# Nanobody substitutions against a DUF7683 domain

The target is a DUF7683 domain-containing protein from Cyanophyceae.

Target sequence: MTEPDWLARCIEYFSNETDELVGEFNLPQVELRDLQKLWNLPLDEPIVGGFEITEAQAQFFRDLASIDFDFTKYSFILDAYTTDWEATRRAGGYMGLFPPPRTLLAFPDAQRVMLEAEG

Starting nanobody, numbered sequentially: QVKLQESGGGLVQPGESLTLSCAVSVRNGTIEDMGWYRQAPGKQREMVASITDDGSTKYLDSVKGRFTVSRDNTKNTVKLQMNSLKPEDTAIYYCNAFIWARGRIYFYWGQGTQVTVSS

Predicted complex (target, then binder):
């Protein structure tokens, strides 16, 4: 499954004391399936729009982007943004961010495809 | 920090009406497009209605003439008036917003509100 080229992800962090946005980290390209597994979400979840990062997700992002998480001082949110607003609008916003999930066809061996794609 | 809070879902009979409301809390930024998506069990999330900051609207063909989206830019609220509800309108309804901030347009979703139209 391939996401649009104009979809980008970042981690925003907020002060626990003031609730104000302090900054953000841009992420390298990350596989959507890895995020779905990380948050234990279904294959049709596009993982856009504000996902809280806690200790359960932190190690993945330390490995991916060398981010130093201090949850005593900050709260961290995975966010998504577009690098091309006109292309996003032409594609219908959300409908264009992510191809619709394919309905599993009644194949005798559909399990093989899914097992090789999931961890 | 951006927060979207839907309200107004519930259980209704066919032919009845509901009004969904979504309040968007944003400290620094401007709200571009707002809208409503829905997801029924086993189906893709689909756009129901969208509204730009200057009031232009789009609708899913199957709800056109029955649903009306509107927004109040002074309260950062988007509403969906749903008339003549049918069992096939049963879904979780999600508010979404595109927000311009810090040179980027970010995607945000609410957590959803359940609408059930019983037979």
């Amino acid at each position: 499954m391939t996401e649009p080229d104009w979809l980008a992800r970042c981690i925003e962090y907020f002060s626990n004391e003031t609730d104000e946005l302090v900054g953000e980290f841009n992420l390298p390209q990350v596989e959507l399936r890895d995020l779905q597994k990380l948050w234990n979400l279904p294959l049709d979840e596009p993982i856009v729009g504000g996902f809280e990062i806690t200790e359960a997700q932190a190690q993945f992002f330390r490995d991916l982007a060398s981010i130093d998480f201090d949850f005593t001082k900050y709260s961290f949110i995975l966010d998504a943004y577009t690098t091309d607003w006109e292309a996003t609008r032409r594609a219908g916003g959300y409908m264009g961010l992510f191809p619709p999930p394919r309905t599993l066809l009644a194949f005798p061996d559909a399990q093989r495809v899914m097992l090789e794609a999931e961890g | 920090q951006v927060k979207l809070q839907e309200s107004g879902g519930g259980l209704v009979q066919p032919g009845e009406s509901l009004t969904l409301s979504c309040a968007v809390s944003v400290r620094n930024g401007t709200i571009e497009d707002m809208g409503w998506y829905r997801q029924a069990p086993g189906k893709q999330r689909e756009m129901v209605a969208s509204i730009t900051d200057d009031g232009s609207t789009k609708y899913l063909d199957s709800v056109k003439g029955r649903f009306t989206v509107s927004r109040d830019n002074t309260k950062n609220t988007v509403k969906l008036q749903m008339n003549s509800l049918k069992p096939e309108d049963t879904a979780i309804y999600y508010c979404n917003a595109f927000i311009w901030a810090r040179g980027r347009i970010y995607f945000y979703w609410g957590q959803g509100t359940q609408v059930t139209v019983s037979s």

All structures and binding outcomes here are computed, and none has been tested by experiment.

## Round 1: F98G and F107P

Problem: What happens when the binder's CDR3 takes F98G and F107P?

Solution: The predicted effect is strongly negative, with no reliable pose. The binder's Phe98 lay against target Trp85, Thr88 and Gly93. Its Phe107 nestled among target Trp6, Leu7, Val48, Ala80, Tyr81, Thr82 and Thr88, making backbone hydrogen bonds with Gly49 and Ala80. Both aromatic rings disappear, and proline lacks a backbone NH, so either substitution could be responsible.

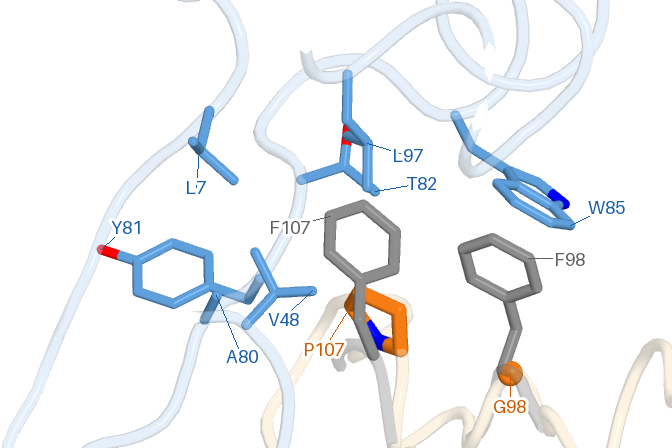
F98G and F107P on the earlier pose near target Tyr81 and Trp85, with old side chains gray, new ones orange and target residues blue. The close-ups each come from a single predicted structure, whose polar contacts are dashed; the text counts only contacts that most of the models share.

## Round 2: F98V

Problem: How does F98V alone fare?

Solution: It is predicted to impair binding, and the pose is uncertain. Valine is hydrophobic but short, and probably cannot cover target Trp85 and Thr88 as the ring does.

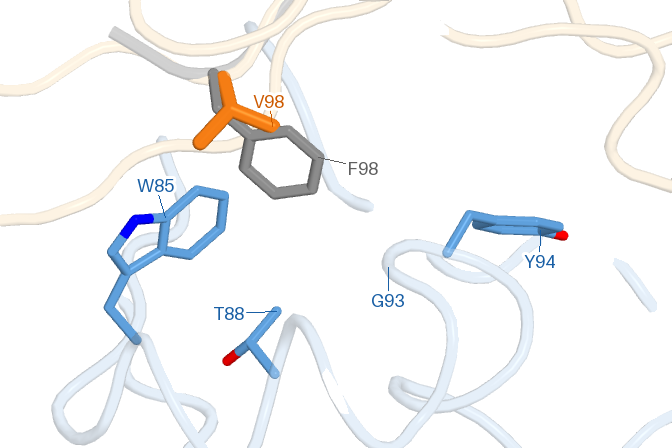
F98V on the earlier pose, near target Trp85 and Thr88.

## Round 3: R104Y and Y106H

Problem: What do R104Y and Y106H do in CDR3?

Solution: The modelled interface deteriorates sharply, leaving no dependable pose. The binder's Arg104 formed a salt bridge with target Glu24, hydrogen-bonded to Asn26 and touched Tyr81; its Tyr106 rested on target Asp79 and Tyr81. Losing a positive charge and shrinking a ring could both matter on this acidic surface.

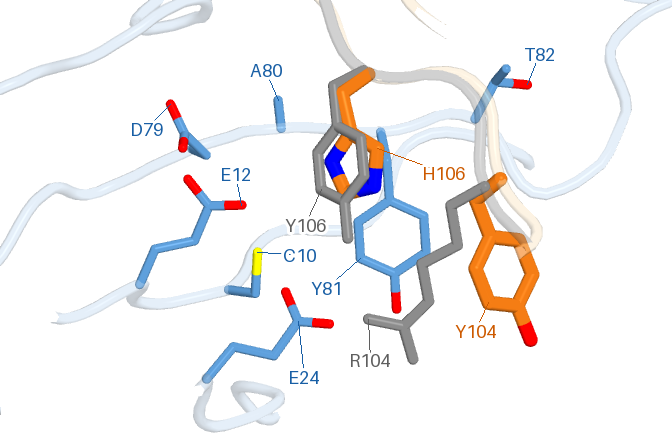
R104Y and Y106H on the earlier pose, near target Glu24 and Tyr81.

## Round 4: Y106L

Problem: What follows from Y106L by itself?

Solution: The variant is less likely to bind, by the model. Leucine keeps contact with target Tyr81 but loses Asp79, and the binder's Gln44 leaves target Pro100. A purely hydrocarbon side chain seems a poorer match for this partly charged patch.

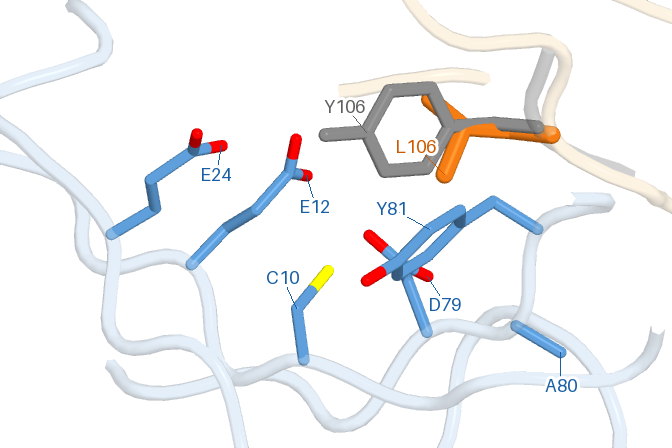
Y106L near target Asp79 and Tyr81.

## Round 5: R27K

Problem: Does R27K, in CDR1, change the prediction?

Solution: The predicted effect is neutral, so the working design stays. The binder's Arg27 had no stable partner, whereas lysine forms a salt bridge with target Glu20. The pose also shifts, separating binder Gln44 from target Pro100. A new salt bridge need not bring a net gain.

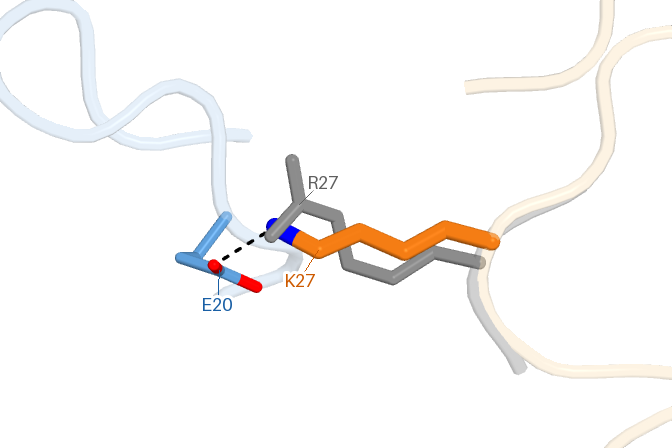
R27K near target Glu20.

## Round 6: R104P and Y106R

Problem: How does CDR3 respond to R104P with Y106R?

Solution: The pair is expected to reduce affinity greatly, and no trustworthy pose emerges. Proline cannot reproduce the binder arginine's bonds to target Glu24 and Asn26, and may distort the loop. Arginine at 106 could suit nearby acids, but removes the ring lying on target Tyr81. Their effects cannot be separated.

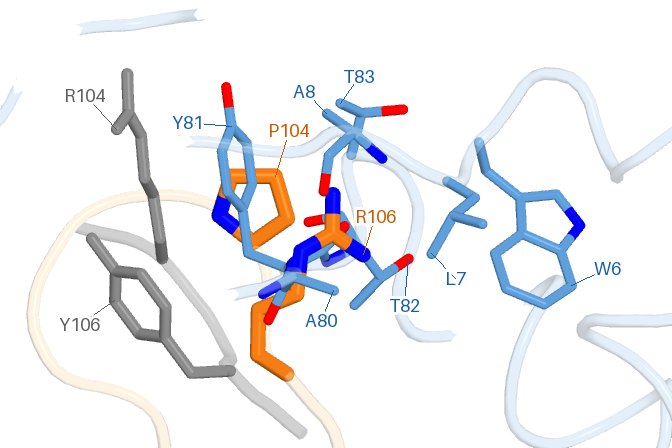
R104P and Y106R on the earlier pose, near target Ala80 and Tyr81.

## Round 7: F98Y

Problem: What does F98Y do in CDR3?

Solution: The modelled interface improves, and this becomes the working design. Tyrosine still covers target Trp85 and Thr88, though no longer Gly93. In the binder's framework, Gln44 moves from target Pro100 to target Phe98, and Arg45 meets target Pro46. Binder Tyr108 loses its hold on target Gly49 and Asp79. The added hydroxyl has no evident partner, so the gain may reflect these wider adjustments.

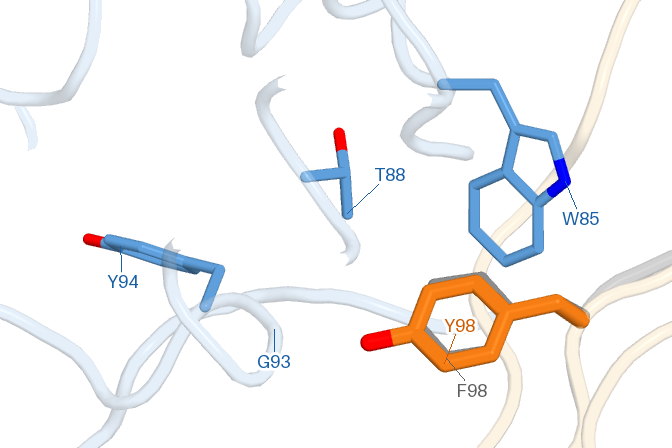
F98Y near target Trp85 and Thr88.

## Round 8: Y98F and Y108N

Problem: What if the reversal Y98F comes with Y108N in CDR3?

Solution: Predicted binding is essentially unchanged, and the working design keeps both tyrosines. Either ring at 98 covers target Trp85 and Thr88. The binder's Tyr108 only grazed target Glu12 and Asp79, and asparagine finds no lasting contact. Binder Tyr106 regains target Asp79, perhaps offsetting the reversal.

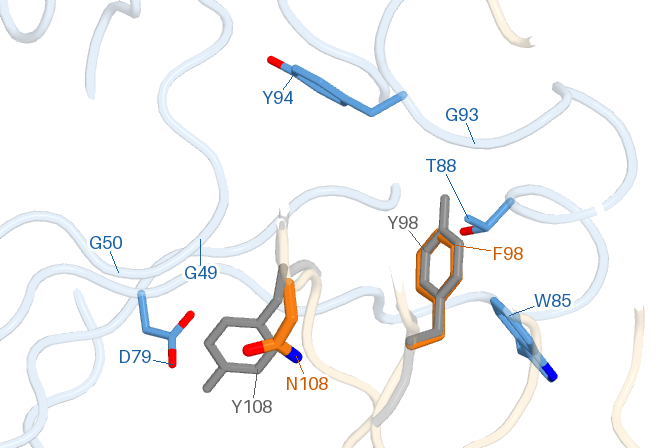
Y98F and Y108N near target Trp85 and Asp79.

## Round 9: Y106F

Problem: What comes of removing a CDR3 hydroxyl with Y106F?

Solution: The variant is far less likely to bind, by the model, and has no convincing pose. In the working design, Tyr106 hydrogen-bonds to target Glu24 while resting on Tyr81. Phenylalanine's side chain cannot make that bond, suggesting the hydroxyl matters. That may be only part of the reason, since leucine retained a pose in the starting design.

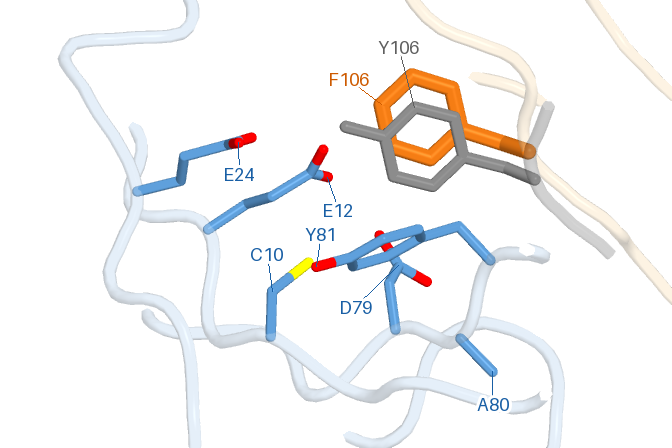
Y106F on the earlier pose, near target Glu24 and Tyr81.

## Round 10: Y98K and R102Y

Problem: How do Y98K and R102Y, both in CDR3, turn out?

Solution: They are predicted to impair binding severely, leaving the pose unresolved. Lysine replaces the ring on target Trp85 and Thr88 with a flexible, charged chain. The binder's Arg102 touched target Leu21 and formed a salt bridge with Glu12, which tyrosine cannot do. Either loss may contribute.

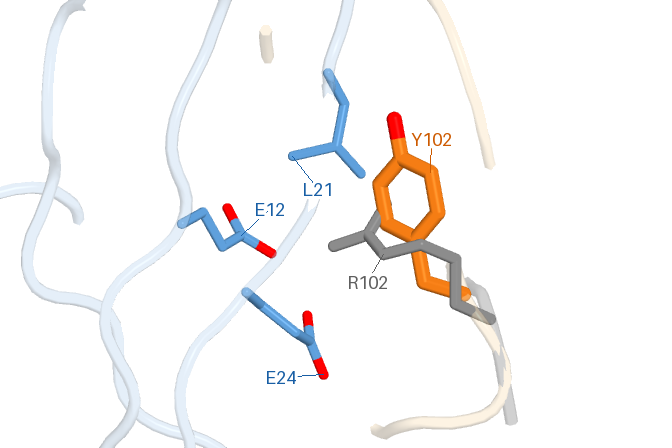
R102Y on the earlier pose, near target Glu12 and Leu21.

## Round 11: Y108T

Problem: What is the effect of Y108T alone?

Solution: The predicted effect is heavily negative, and the binder adopts a different pose. Its Tyr108 only brushed target Glu12 and Asp79, and threonine merely skims Gly49. These faint contacts do not explain so large a drop, especially as asparagine was tolerated alongside Y98F.

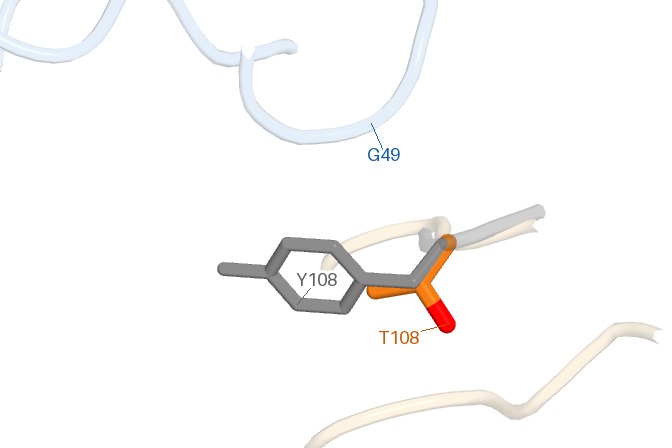
Y108T near target Gly49, with the old binder laid onto the new pose.

## Round 12: F107A

Problem: What happens when F107A shortens a CDR3 side chain?

Solution: The modelled interface deteriorates drastically, with no credible pose. Alanine's methyl group cannot fill the space the ring occupied among target Trp6, Leu7, Val48 and Tyr81. Alanine can still form backbone hydrogen bonds, so lost hydrophobic packing is the likely cause.

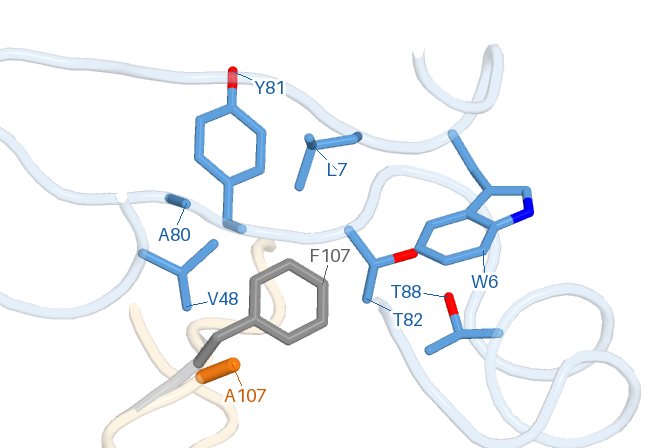
F107A on the earlier pose, near target Trp6, Val48 and Tyr81.

## Round 13: F107S and Y108R

Problem: How does F107S fare together with Y108R?

Solution: The combination is expected to reduce affinity. Serine gives up the ring's packing and the backbone bond to target Ala80, only skimming residues around Gly49. Arginine forms salt bridges with target Glu12 and Asp79, but the pose shifts and binder Gln44, Arg45 and Trp109 lose contacts. The new charge pairs may cushion the loss of the ring without making up for it.

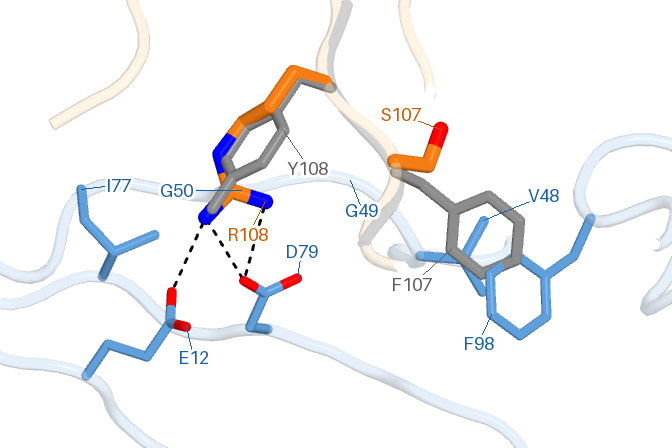
F107S and Y108R near target Gly49 and Asp79, with the old binder laid onto the new pose.

## Round 14: Y98D and Y108F

Problem: What do Y98D and Y108F do together?

Solution: Binding becomes much less likely, by the model, and no pose is well supported. Aspartate puts a short, charged group where a ring covered target Trp85, while phenylalanine removes a hydroxyl near target Glu12 and Asp79. The aspartate looks more disruptive, but neither substitution is tested alone.

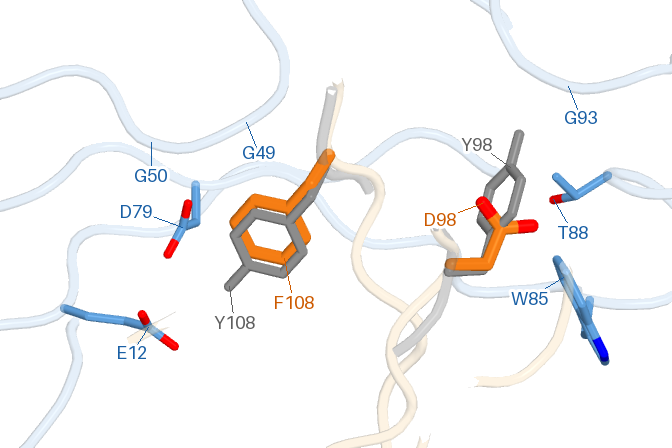
Y98D and Y108F on the earlier pose, near target Trp85 and Asp79.

## Round 15: R27L and Y108R

Problem: What results from R27L in CDR1 with Y108R in CDR3?

Solution: The modelled interface is about as good as before, and neither substitution is kept. Leucine loses the binder arginine's faint touch on target Glu20, while the new Arg108 pairs with target Asp79. The pose shifts, framework contacts rearrange, and binder Phe107 loses its backbone bond to target Ala80. Gains and losses appear to cancel.

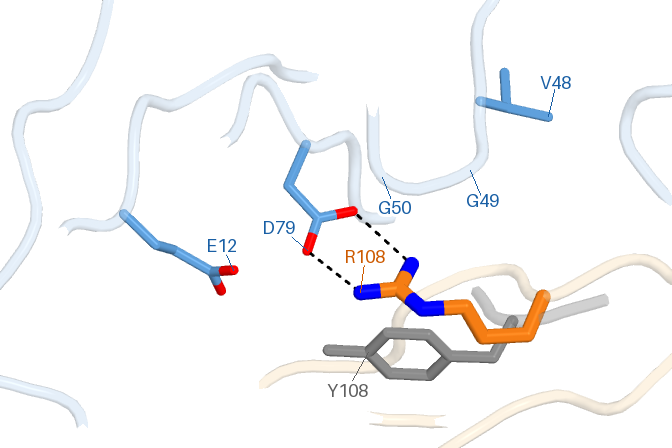
Y108R near target Glu12 and Asp79.

## Round 16: T52H and Y106I

Problem: Where does T52H in CDR2 lead when joined by Y106I in CDR3?

Solution: The predicted effect is markedly negative, with no secure pose. The binder's Thr52 lightly touched target Arg89, which a bulkier histidine might crowd. Isoleucine removes both the ring on target Tyr81 and the hydrogen bond to Glu24. This fits the other results at 106, though histidine may share the blame.

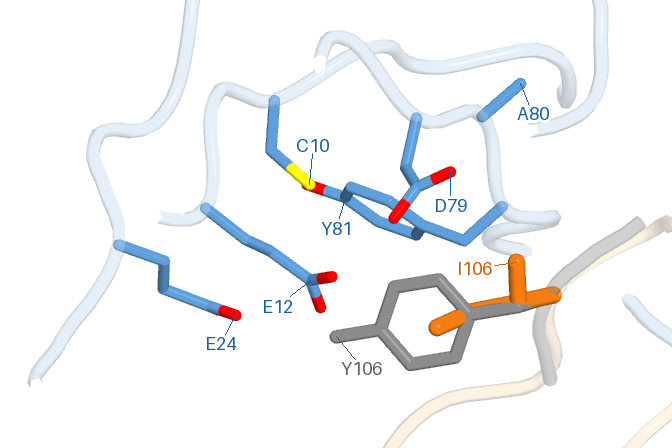
Y106I on the earlier pose, near target Glu24 and Tyr81.

## Round 17: N28T and A101R

Problem: What do N28T in CDR1 and A101R in CDR3 bring?

Solution: They are expected to enhance affinity, and both enter the working design. Neither residue at 28 holds a target contact, and nor did Ala101, but Arg101 forms salt bridges with target Glu12 and Asp79. Binder Tyr106 now packs against those same acids, and binder Arg27 reaches target Asp19. Meanwhile, binder Arg102 loses its bridge to target Glu12, and binder Arg104 and Tyr106 lose their bonds to Glu24. The added charge plausibly helps, although its effect is not isolated from N28T.

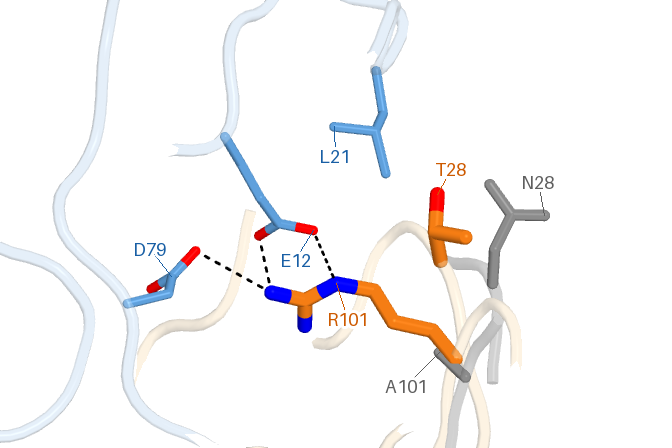
N28T and A101R, with target Glu12, Leu21 and Asp79.

## Round 18: R101Y and F107L

Problem: How does CDR3 take R101Y with F107L?

Solution: The pair is predicted to impair binding and is set aside. Tyrosine hydrogen-bonds to target Glu12 and touches Leu21, but forfeits arginine's salt bridges. Leucine preserves the backbone bonds and the packing on target Trp6, Tyr81 and Thr82, yet loses Leu7, Val48, Thr88 and Tyr94. Binder Arg104 regains target Glu24, apparently too little to offset the lost charge and thinner packing.

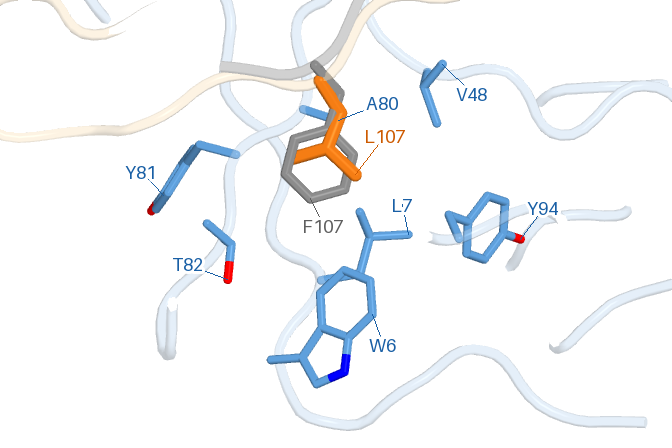
F107L near target Trp6, Val48 and Tyr94.

## What this target wants from a binder

The best design carries N28T, F98Y and A101R. Its modelled interface is confident and far better than the starting one.

Final sequence: QVKLQESGGGLVQPGESLTLSCAVSVRTGTIEDMGWYRQAPGKQREMVASITDDGSTKYLDSVKGRFTVSRDNTKNTVKLQMNSLKPEDTAIYYCNAYIWRRGRIYFYWGQGTQVTVSS

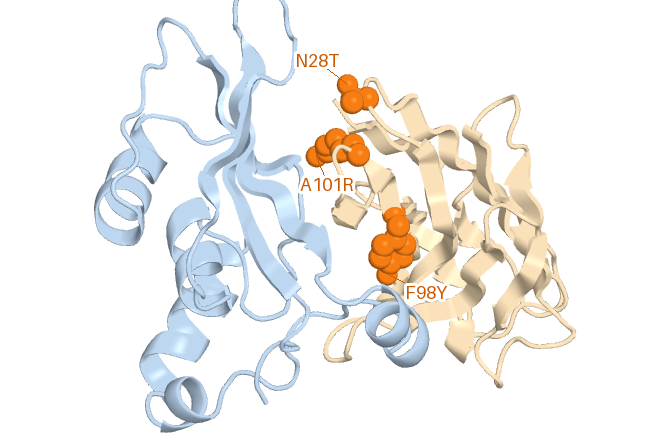
The final complex, target pale blue and binder pale orange, with side chains that differ from the start as orange spheres.

The predictions favor an interface built around CDR3. Binder position 107 suits phenylalanine, filling the site lined by target Trp6, Leu7, Val48 and Tyr81, while the backbone at 105 and 107 bonds to target Thr82, Gly49 and Ala80. Position 98 suits an aromatic ring against target Trp85, with tyrosine preferred in the direct comparison. Position 106 suits tyrosine, whose ring meets target Tyr81 and whose hydroxyl can reach a nearby acid.

Arginines at 101, 102 and 104 complement the target's acidic patch of Glu12, Glu24 and Asp79 and its neighbor Asn26, although they were only varied in paired substitutions. Binder Asp33 and framework residues, including Tyr37, Arg45 and Trp109, add supporting contacts that went untested.

The predictions argue against small or charged residues at 98, smaller side chains at 107, replacing Tyr106, and threonine at 108. They also suggest that an extra salt bridge is worth little when it comes with a shifted pose and lost contacts elsewhere.